# Designing a minibinder against a bacterial J domain

The target is a J domain-containing protein from a Deltaproteobacteria bacterium. J domains are best known as partners of Hsp70 chaperones.

Target sequence: MWCLQGDSSSPAGRDEVKERPNFGEIDAARKLLGLGEEATLEEIKGSYRRLSRKYHPDLCHEEKKACEEMMRKINWAYETLISYVRNYRFSFREEDVRRSDPEEPLRRFYRDWMWGKEAK

The starting binder has 65 residues: NPPDEFTLEEWIMMGKFLYREMLERNGIPESEADEATVDRFLAMMAEIHDLPPEAAARLRRELLG

Structure prediction before any mutation:
């Protein structure tokens, strides 16, 4: 998951620098956090915090060991998605930026609405 | 505080949980954890979990005390 050192010389190199998670890991992580196939960074953080409150062993109503196991899964899932986000290669080309903008449909709607009124 | 943000007390609870997990995963007994270990942990918390400075300062005191 995470470690004290980025370049640890541990046996088999298991404590190496963060690798990009594969699709199977990302998909499992987002499902564990209750996220759909798309989410903002703030939605990822919000889900993590809500689940942490539910399963923290000092707060949960289940057996303490079971809650600790769930917390480990929640922490793994969060760190997996954050690694994906931090290593994501964003395109700065206009077409890609416009397509990913959640406000583009609203801008298009507003423009079409104004054009429709003028055409009449 | 917005509903999704941790309170200071929640930060301390989560920080202590994650610190113990980090120590266990790395095979470090609590008696052998030093200031460098705590400071590296707090840096990770700031980077990955957005640990706020006032929570970091308090967590540092409690982990080293």

The site is mostly helical, covering target residues between E42 and R53 and between E68 and R86. It also takes in the H56 to L59 loop and W2 to L4 near the N-terminus. The binder meets it with its N-terminal loop, its first two helices and adjoining loops.

All structures and binding outcomes here come from computed models of the complex, and none is measured. Each mutant is made from the best design so far, the incumbent, and compared with it.

## 1. D50E

Binder D50, in the loop after helix 2, forms a salt bridge with target K45. Put simply, D50E is predicted to leave the binder sticking to the target just as before. Glutamate keeps the bridge, probably because the flexible lysine can accommodate a slightly longer acid. The starting design remains the incumbent.

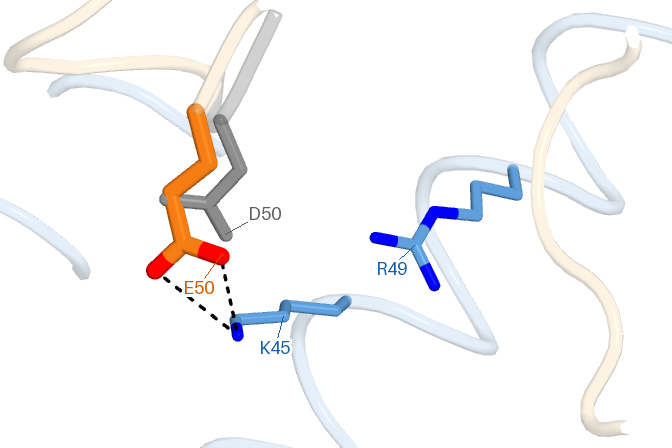
D50E beside target K45 and R49, with the old side chain in gray, the new one in orange and target residues in blue. Here and below, any dashes link polar atoms that lie close in one sampled model; the description keeps to bonds found in a majority of the models.

## 2. E10M

Binder E10, in helix 1, lies against target R53 and forms a salt bridge with it. The E10M mutant should, by prediction, bind far less tightly than the incumbent, and is dropped. The model cannot place it reliably on the target. Methionine can lie along an arginine but cannot pair with its charge, which suggests that the charge matters here.

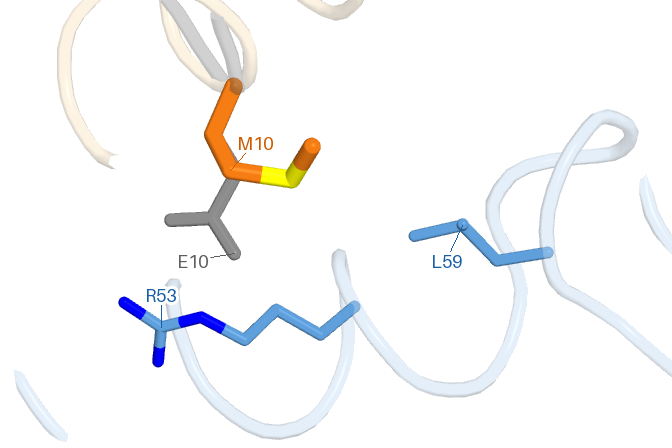
E10M laid onto the earlier design's pose, near target R53 and L59.

## 3. L18I

Binder L18, in helix 1, rests against target N75. L18I is predicted to leave the binder better able to bind the target. Isoleucine still touches N75, while binder F17 gains contact with target R72 and binder H49 gains a hydrogen bond to target E79. The backbone of binder I48 loses its bond to target Y78. Branching closer to the backbone may let the helix settle more favorably. L18I becomes the incumbent.

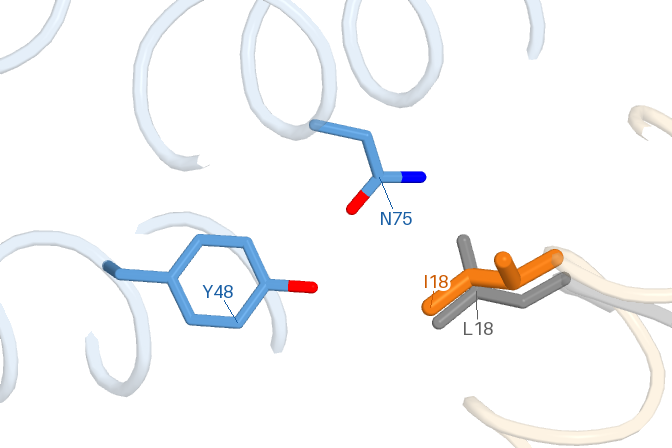
L18I with target Y48 and N75.

## 4. E10N

Asparagine replaces binder E10, the helix 1 partner of target R53. In short, E10N is expected to make the binder stick much less tightly, and it is discarded. No dependable bound arrangement emerges. Asparagine is polar but short and neutral, so this result and E10M together point to a need for negative charge within reach of R53.

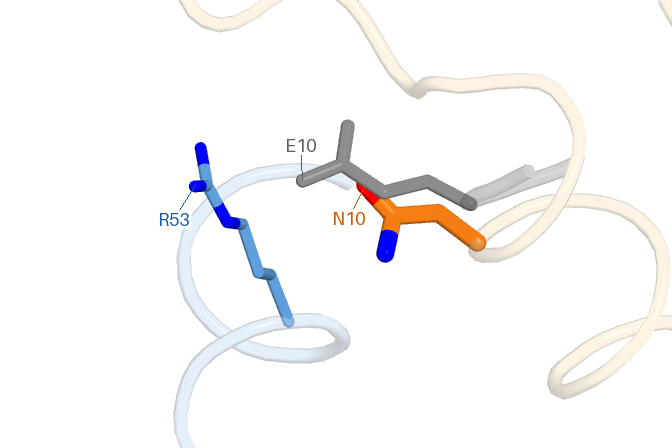
E10N with target R53.

## 5. I18T

Binder I18 makes its contact with target N75 through a nonpolar side chain. The I18T mutant is expected to bind about as well as the incumbent. Threonine keeps the branched shape and hydrogen-bonds to N75, which may make up for its smaller nonpolar surface. The incumbent keeps I18.

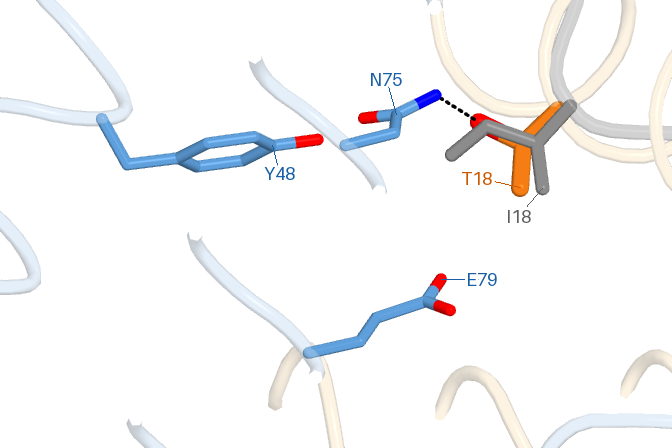
I18T among target Y48, N75 and E79.

## 6. I18M

Methionine replaces binder I18, which sits against target N75. I18M is modelled as leaving the binder less able to bind, so I18 stays. Methionine still touches N75, but binder F17 loses contact with target R72. Like the original leucine, it offers neither early branching nor a good hydrogen-bonding group, which may explain why both trail isoleucine.

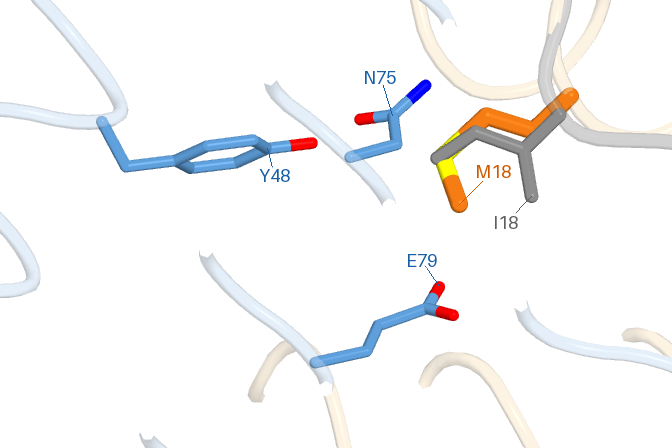
I18M among target Y48, N75 and E79.

## 7. D4W

Binder D4, in the N-terminal loop, hydrogen-bonds through its backbone to target R53. Put simply, D4W is predicted to make the binder stick far less tightly, and it is dropped. Its position on the target becomes uncertain. A backbone bond could in principle survive the swap, so the cause may be tryptophan's bulk or the loss of an acid beside a basic stretch of the target.

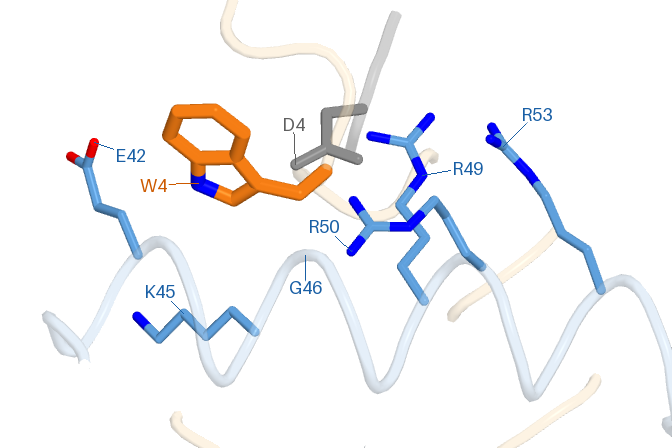
D4W near target G46, R49, R50 and R53.

## 8. E5W and H49R

The backbone of binder E5, in the N-terminal loop, bonds to target R53. Binder H49, in helix 2, touches target Y48 and Y78 and hydrogen-bonds to E79. The double mutant is expected to bind much less tightly than the incumbent, and neither mutation is kept. The model finds no convincing way to dock it. Removing an acid near the target's arginines could be responsible, as could crowding its tyrosines with a long side chain, and the two cannot be separated.

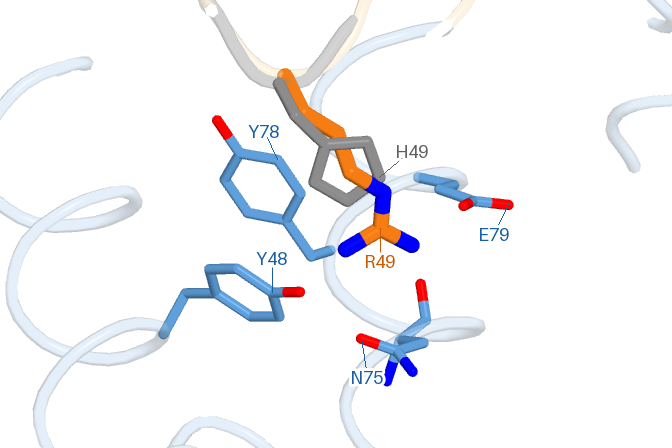
H49R laid onto the earlier design's pose, with target Y48, N75, Y78 and E79.

## 9. P3E and W11H

In the incumbent, neither binder P3 in the N-terminal loop nor W11 in helix 1 touches the target consistently. Together, P3E and W11H are predicted to leave the binder better able to bind.

Binder E3 lies against target G46 and R50, forms a salt bridge with R50, and bonds through its backbone to R49. Neighboring P2 now rests on target R50 and makes backbone hydrogen bonds to R50 and R53. Binder E10 loses its close packing with target R53 but keeps the salt bridge, and binder E47 loses a backbone bond to target R86.

H11 makes no lasting contact. A better anchored loop is therefore a plausible explanation, although neither mutation is tested alone. Both pass into the new incumbent.

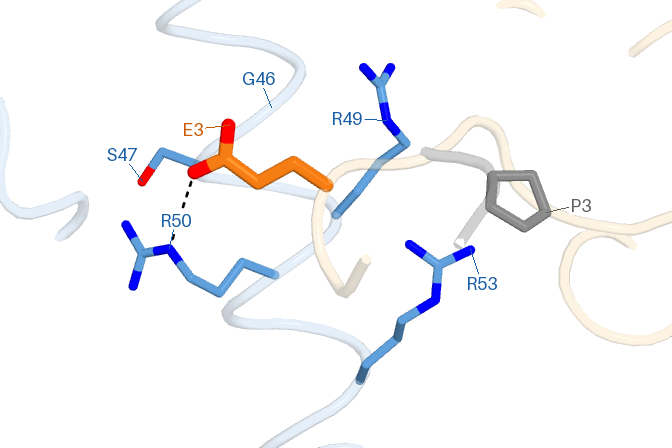
P3E with target G46, R49, R50 and R53, showing the old binder laid onto the new pose.

## 10. R25N

Binder R25, in helix 1, hydrogen-bonds to the backbone of target W2. The computed result is that R25N leaves the binder sticking about as before. Asparagine touches target M1 instead, suggesting that the original bond is dispensable or that the new contact offsets it. R25 stays.

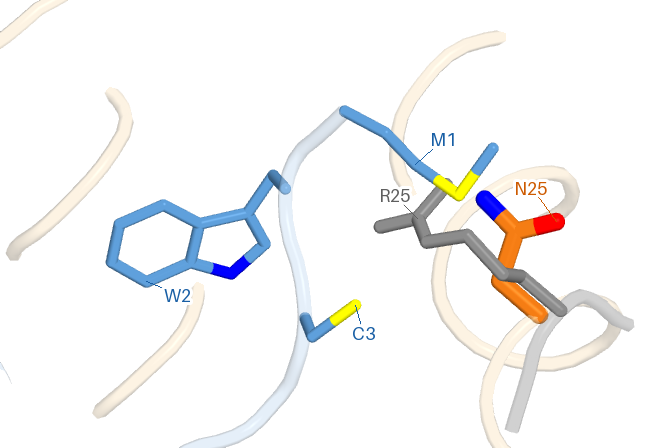
R25N beside target M1, W2 and C3.

## 11. M44A

Binder M44, in helix 2, leans on target W2. The M44A mutant is expected to bind about as well as the incumbent. Even alanine touches W2, so the rest of the methionine side chain probably adds little. The incumbent is unchanged.

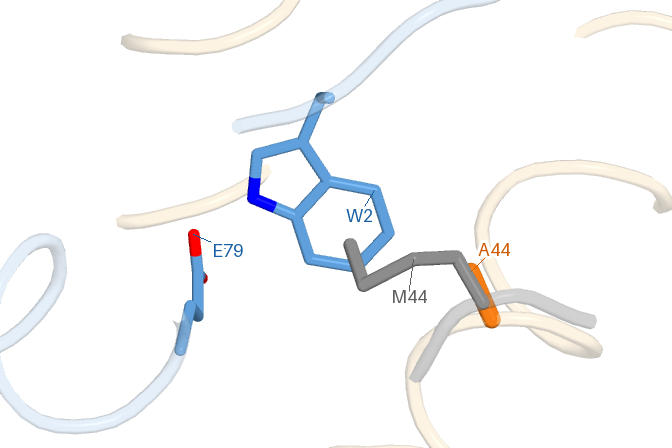
M44A with target W2 and E79.

## 12. F6Y and M14L

Binder F6, in the N-terminal loop, nestles among target Y48, R49, S52 and R53. Binder M14, in helix 1, touches target S52, H56 and M71. The pair of mutations is predicted to leave the binder far less able to bind, and is discarded.

Y6 touches target R49 and hydrogen-bonds to S52, while L14 shifts to target Y48. Binder P2 loses its hold on target R50 and R53. The added hydroxyl, the branched leucine or both may disturb a closely fitted nonpolar patch.

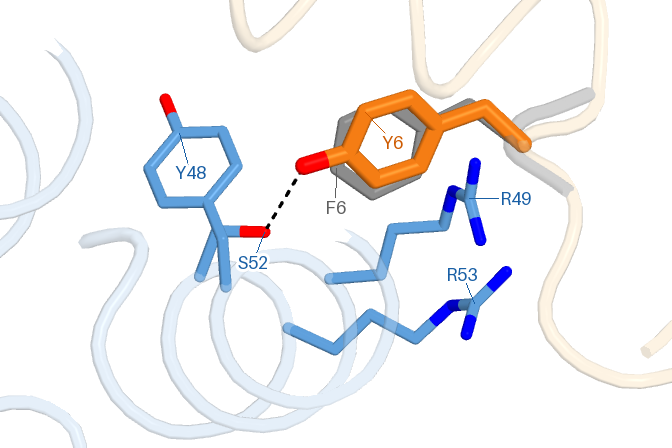
F6Y among target Y48, R49, S52 and R53.

## 13. I28K

Binder I28, in the loop after helix 1, only grazes target L4. Put simply, I28K is predicted to leave the binder sticking much as before. Lysine makes no consistent contact, while binder N26 comes to touch L4. This edge position appears to contribute little, and I28 stays.

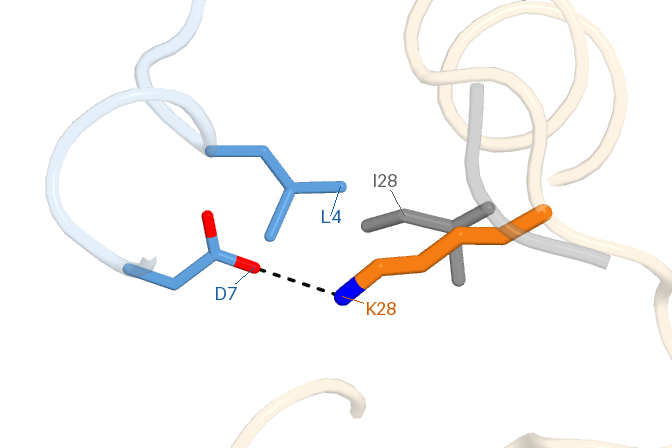
I28K near target L4 and D7.

## 14. F6K and M13W

Binder F6 contacts target Y48, R49, S52 and R53. Binder M13, in helix 1, lies against target H56 and L59 and bonds to H56 through its backbone. The double mutant should, by prediction, bind far less tightly than the incumbent, and is dropped.

K6 only brushes target Y48, S52 and R53, while W13 touches target H56, P57 and M71. Binder E3 gains a backbone bond to target R53, but P2 loses its contacts with R50 and R53. Trading a fitted ring for a positive charge among arginines looks unfavorable, though the bulky tryptophan may also contribute.

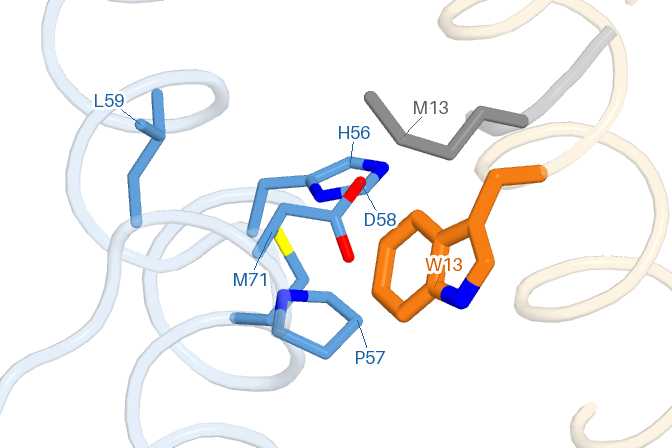
M13W with target H56, P57, L59 and M71.

## 15. I48L and D50N

Binder I48, in helix 2, touches target E79 and I82, and in this incumbent its backbone bonds to Y78. Binder D50 pairs with target K45. These mutations are modelled as leaving the binder less able to bind, and neither is kept.

L48 retains only the I82 contact, and neutral N50 makes glancing contact with target K45 and Y78. Binder P2 again lets go of target R50 and R53. The lost salt bridge and the reduced packing are both plausible causes.

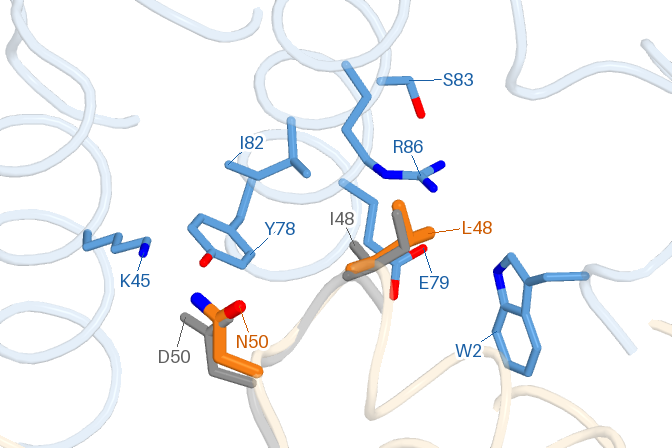
I48L and D50N near target K45, Y78, E79 and I82.

## 16. I18N

Asparagine replaces binder I18, the helix 1 residue facing target N75. In short, I18N is expected to leave the binder sticking about as tightly as before. N18 hydrogen-bonds to N75, while binder M14 loses contact with target M71. As with threonine, a polar bond seems able to stand in for isoleucine's fit. I18 stays.

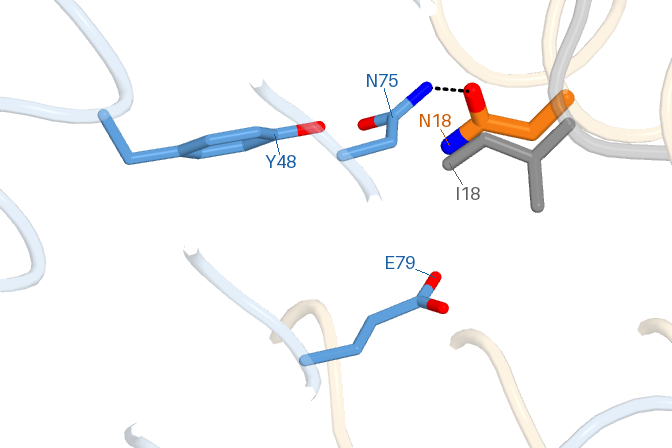
I18N among target Y48, N75 and E79.

## 17. D4S and F17N

The backbone of binder D4 now bonds to target R49 and R53. Binder F17, in helix 1, rests against target P57, E68 and M71. The double mutant is expected to bind far less tightly than the incumbent, and is discarded. The model gives no trustworthy placement for it. Losing the broad aromatic surface, the loop's acid or both could account for this.

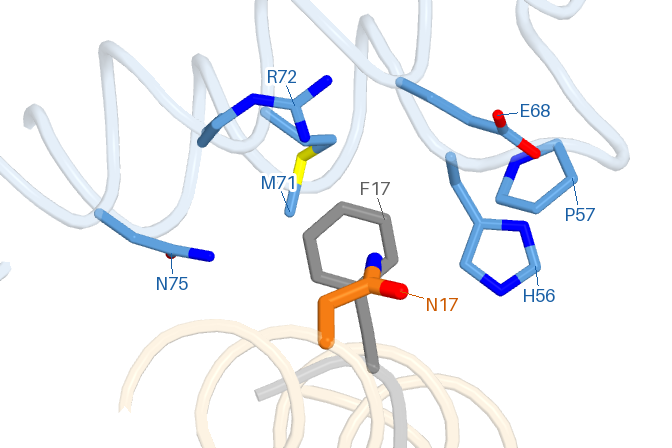
F17N near target P57, E68, M71 and R72.

## 18. E47D

Binder E47, in helix 2, lies along target R86 and forms a salt bridge with it. E47D is predicted to leave the binder about as able to bind. Aspartate keeps the bridge and adds a backbone hydrogen bond to R86, so either length of acid seems to serve. E47 stays.

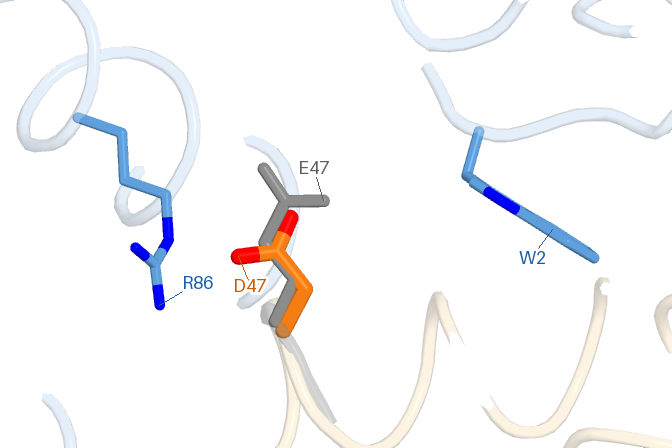
E47D with target W2 and R86.

## The resulting design

The best design overall carries P3E, W11H and L18I. It is predicted to bind far better than the starting design, and its interface is modelled with confidence.

Final sequence: NPEDEFTLEEHIMMGKFIYREMLERNGIPESEADEATVDRFLAMMAEIHDLPPEAAARLRRELLG

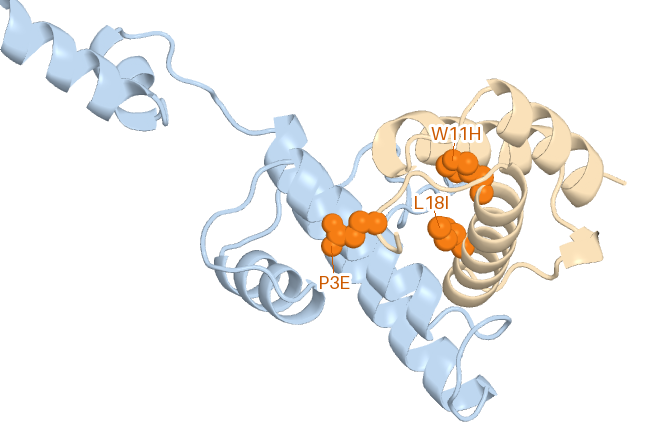
The final complex, with the target in pale blue, the binder in pale orange and the side chains that differ from the start as orange spheres.

## What this target wants from a binder

The predictions favor acids facing the target's basic residues. The clearest case is binder E10 opposite target R53, where both neutral replacements are very costly. The binder's acidic N-terminal loop also engages target R49, R50 and R53, largely through its backbone, and tryptophan at position 4 is best avoided. At binder positions 47 and 50, facing target R86 and K45, either aspartate or glutamate serves.

Binder F6, M13, M14 and F17 form the nonpolar center, covering the target from Y48 to L59 and around M71. Binder I48 and H49 meet the target around Y78 and E79. The predictions favor keeping all of these, although each is changed only alongside another mutation, so its own share is uncertain.

Opposite target N75, binder position 18 favors a compact side chain: isoleucine, threonine or asparagine over leucine or methionine. Binder positions 25, 28 and 44, facing the target's N-terminus, each tolerate the substitution tried and appear the freest to vary.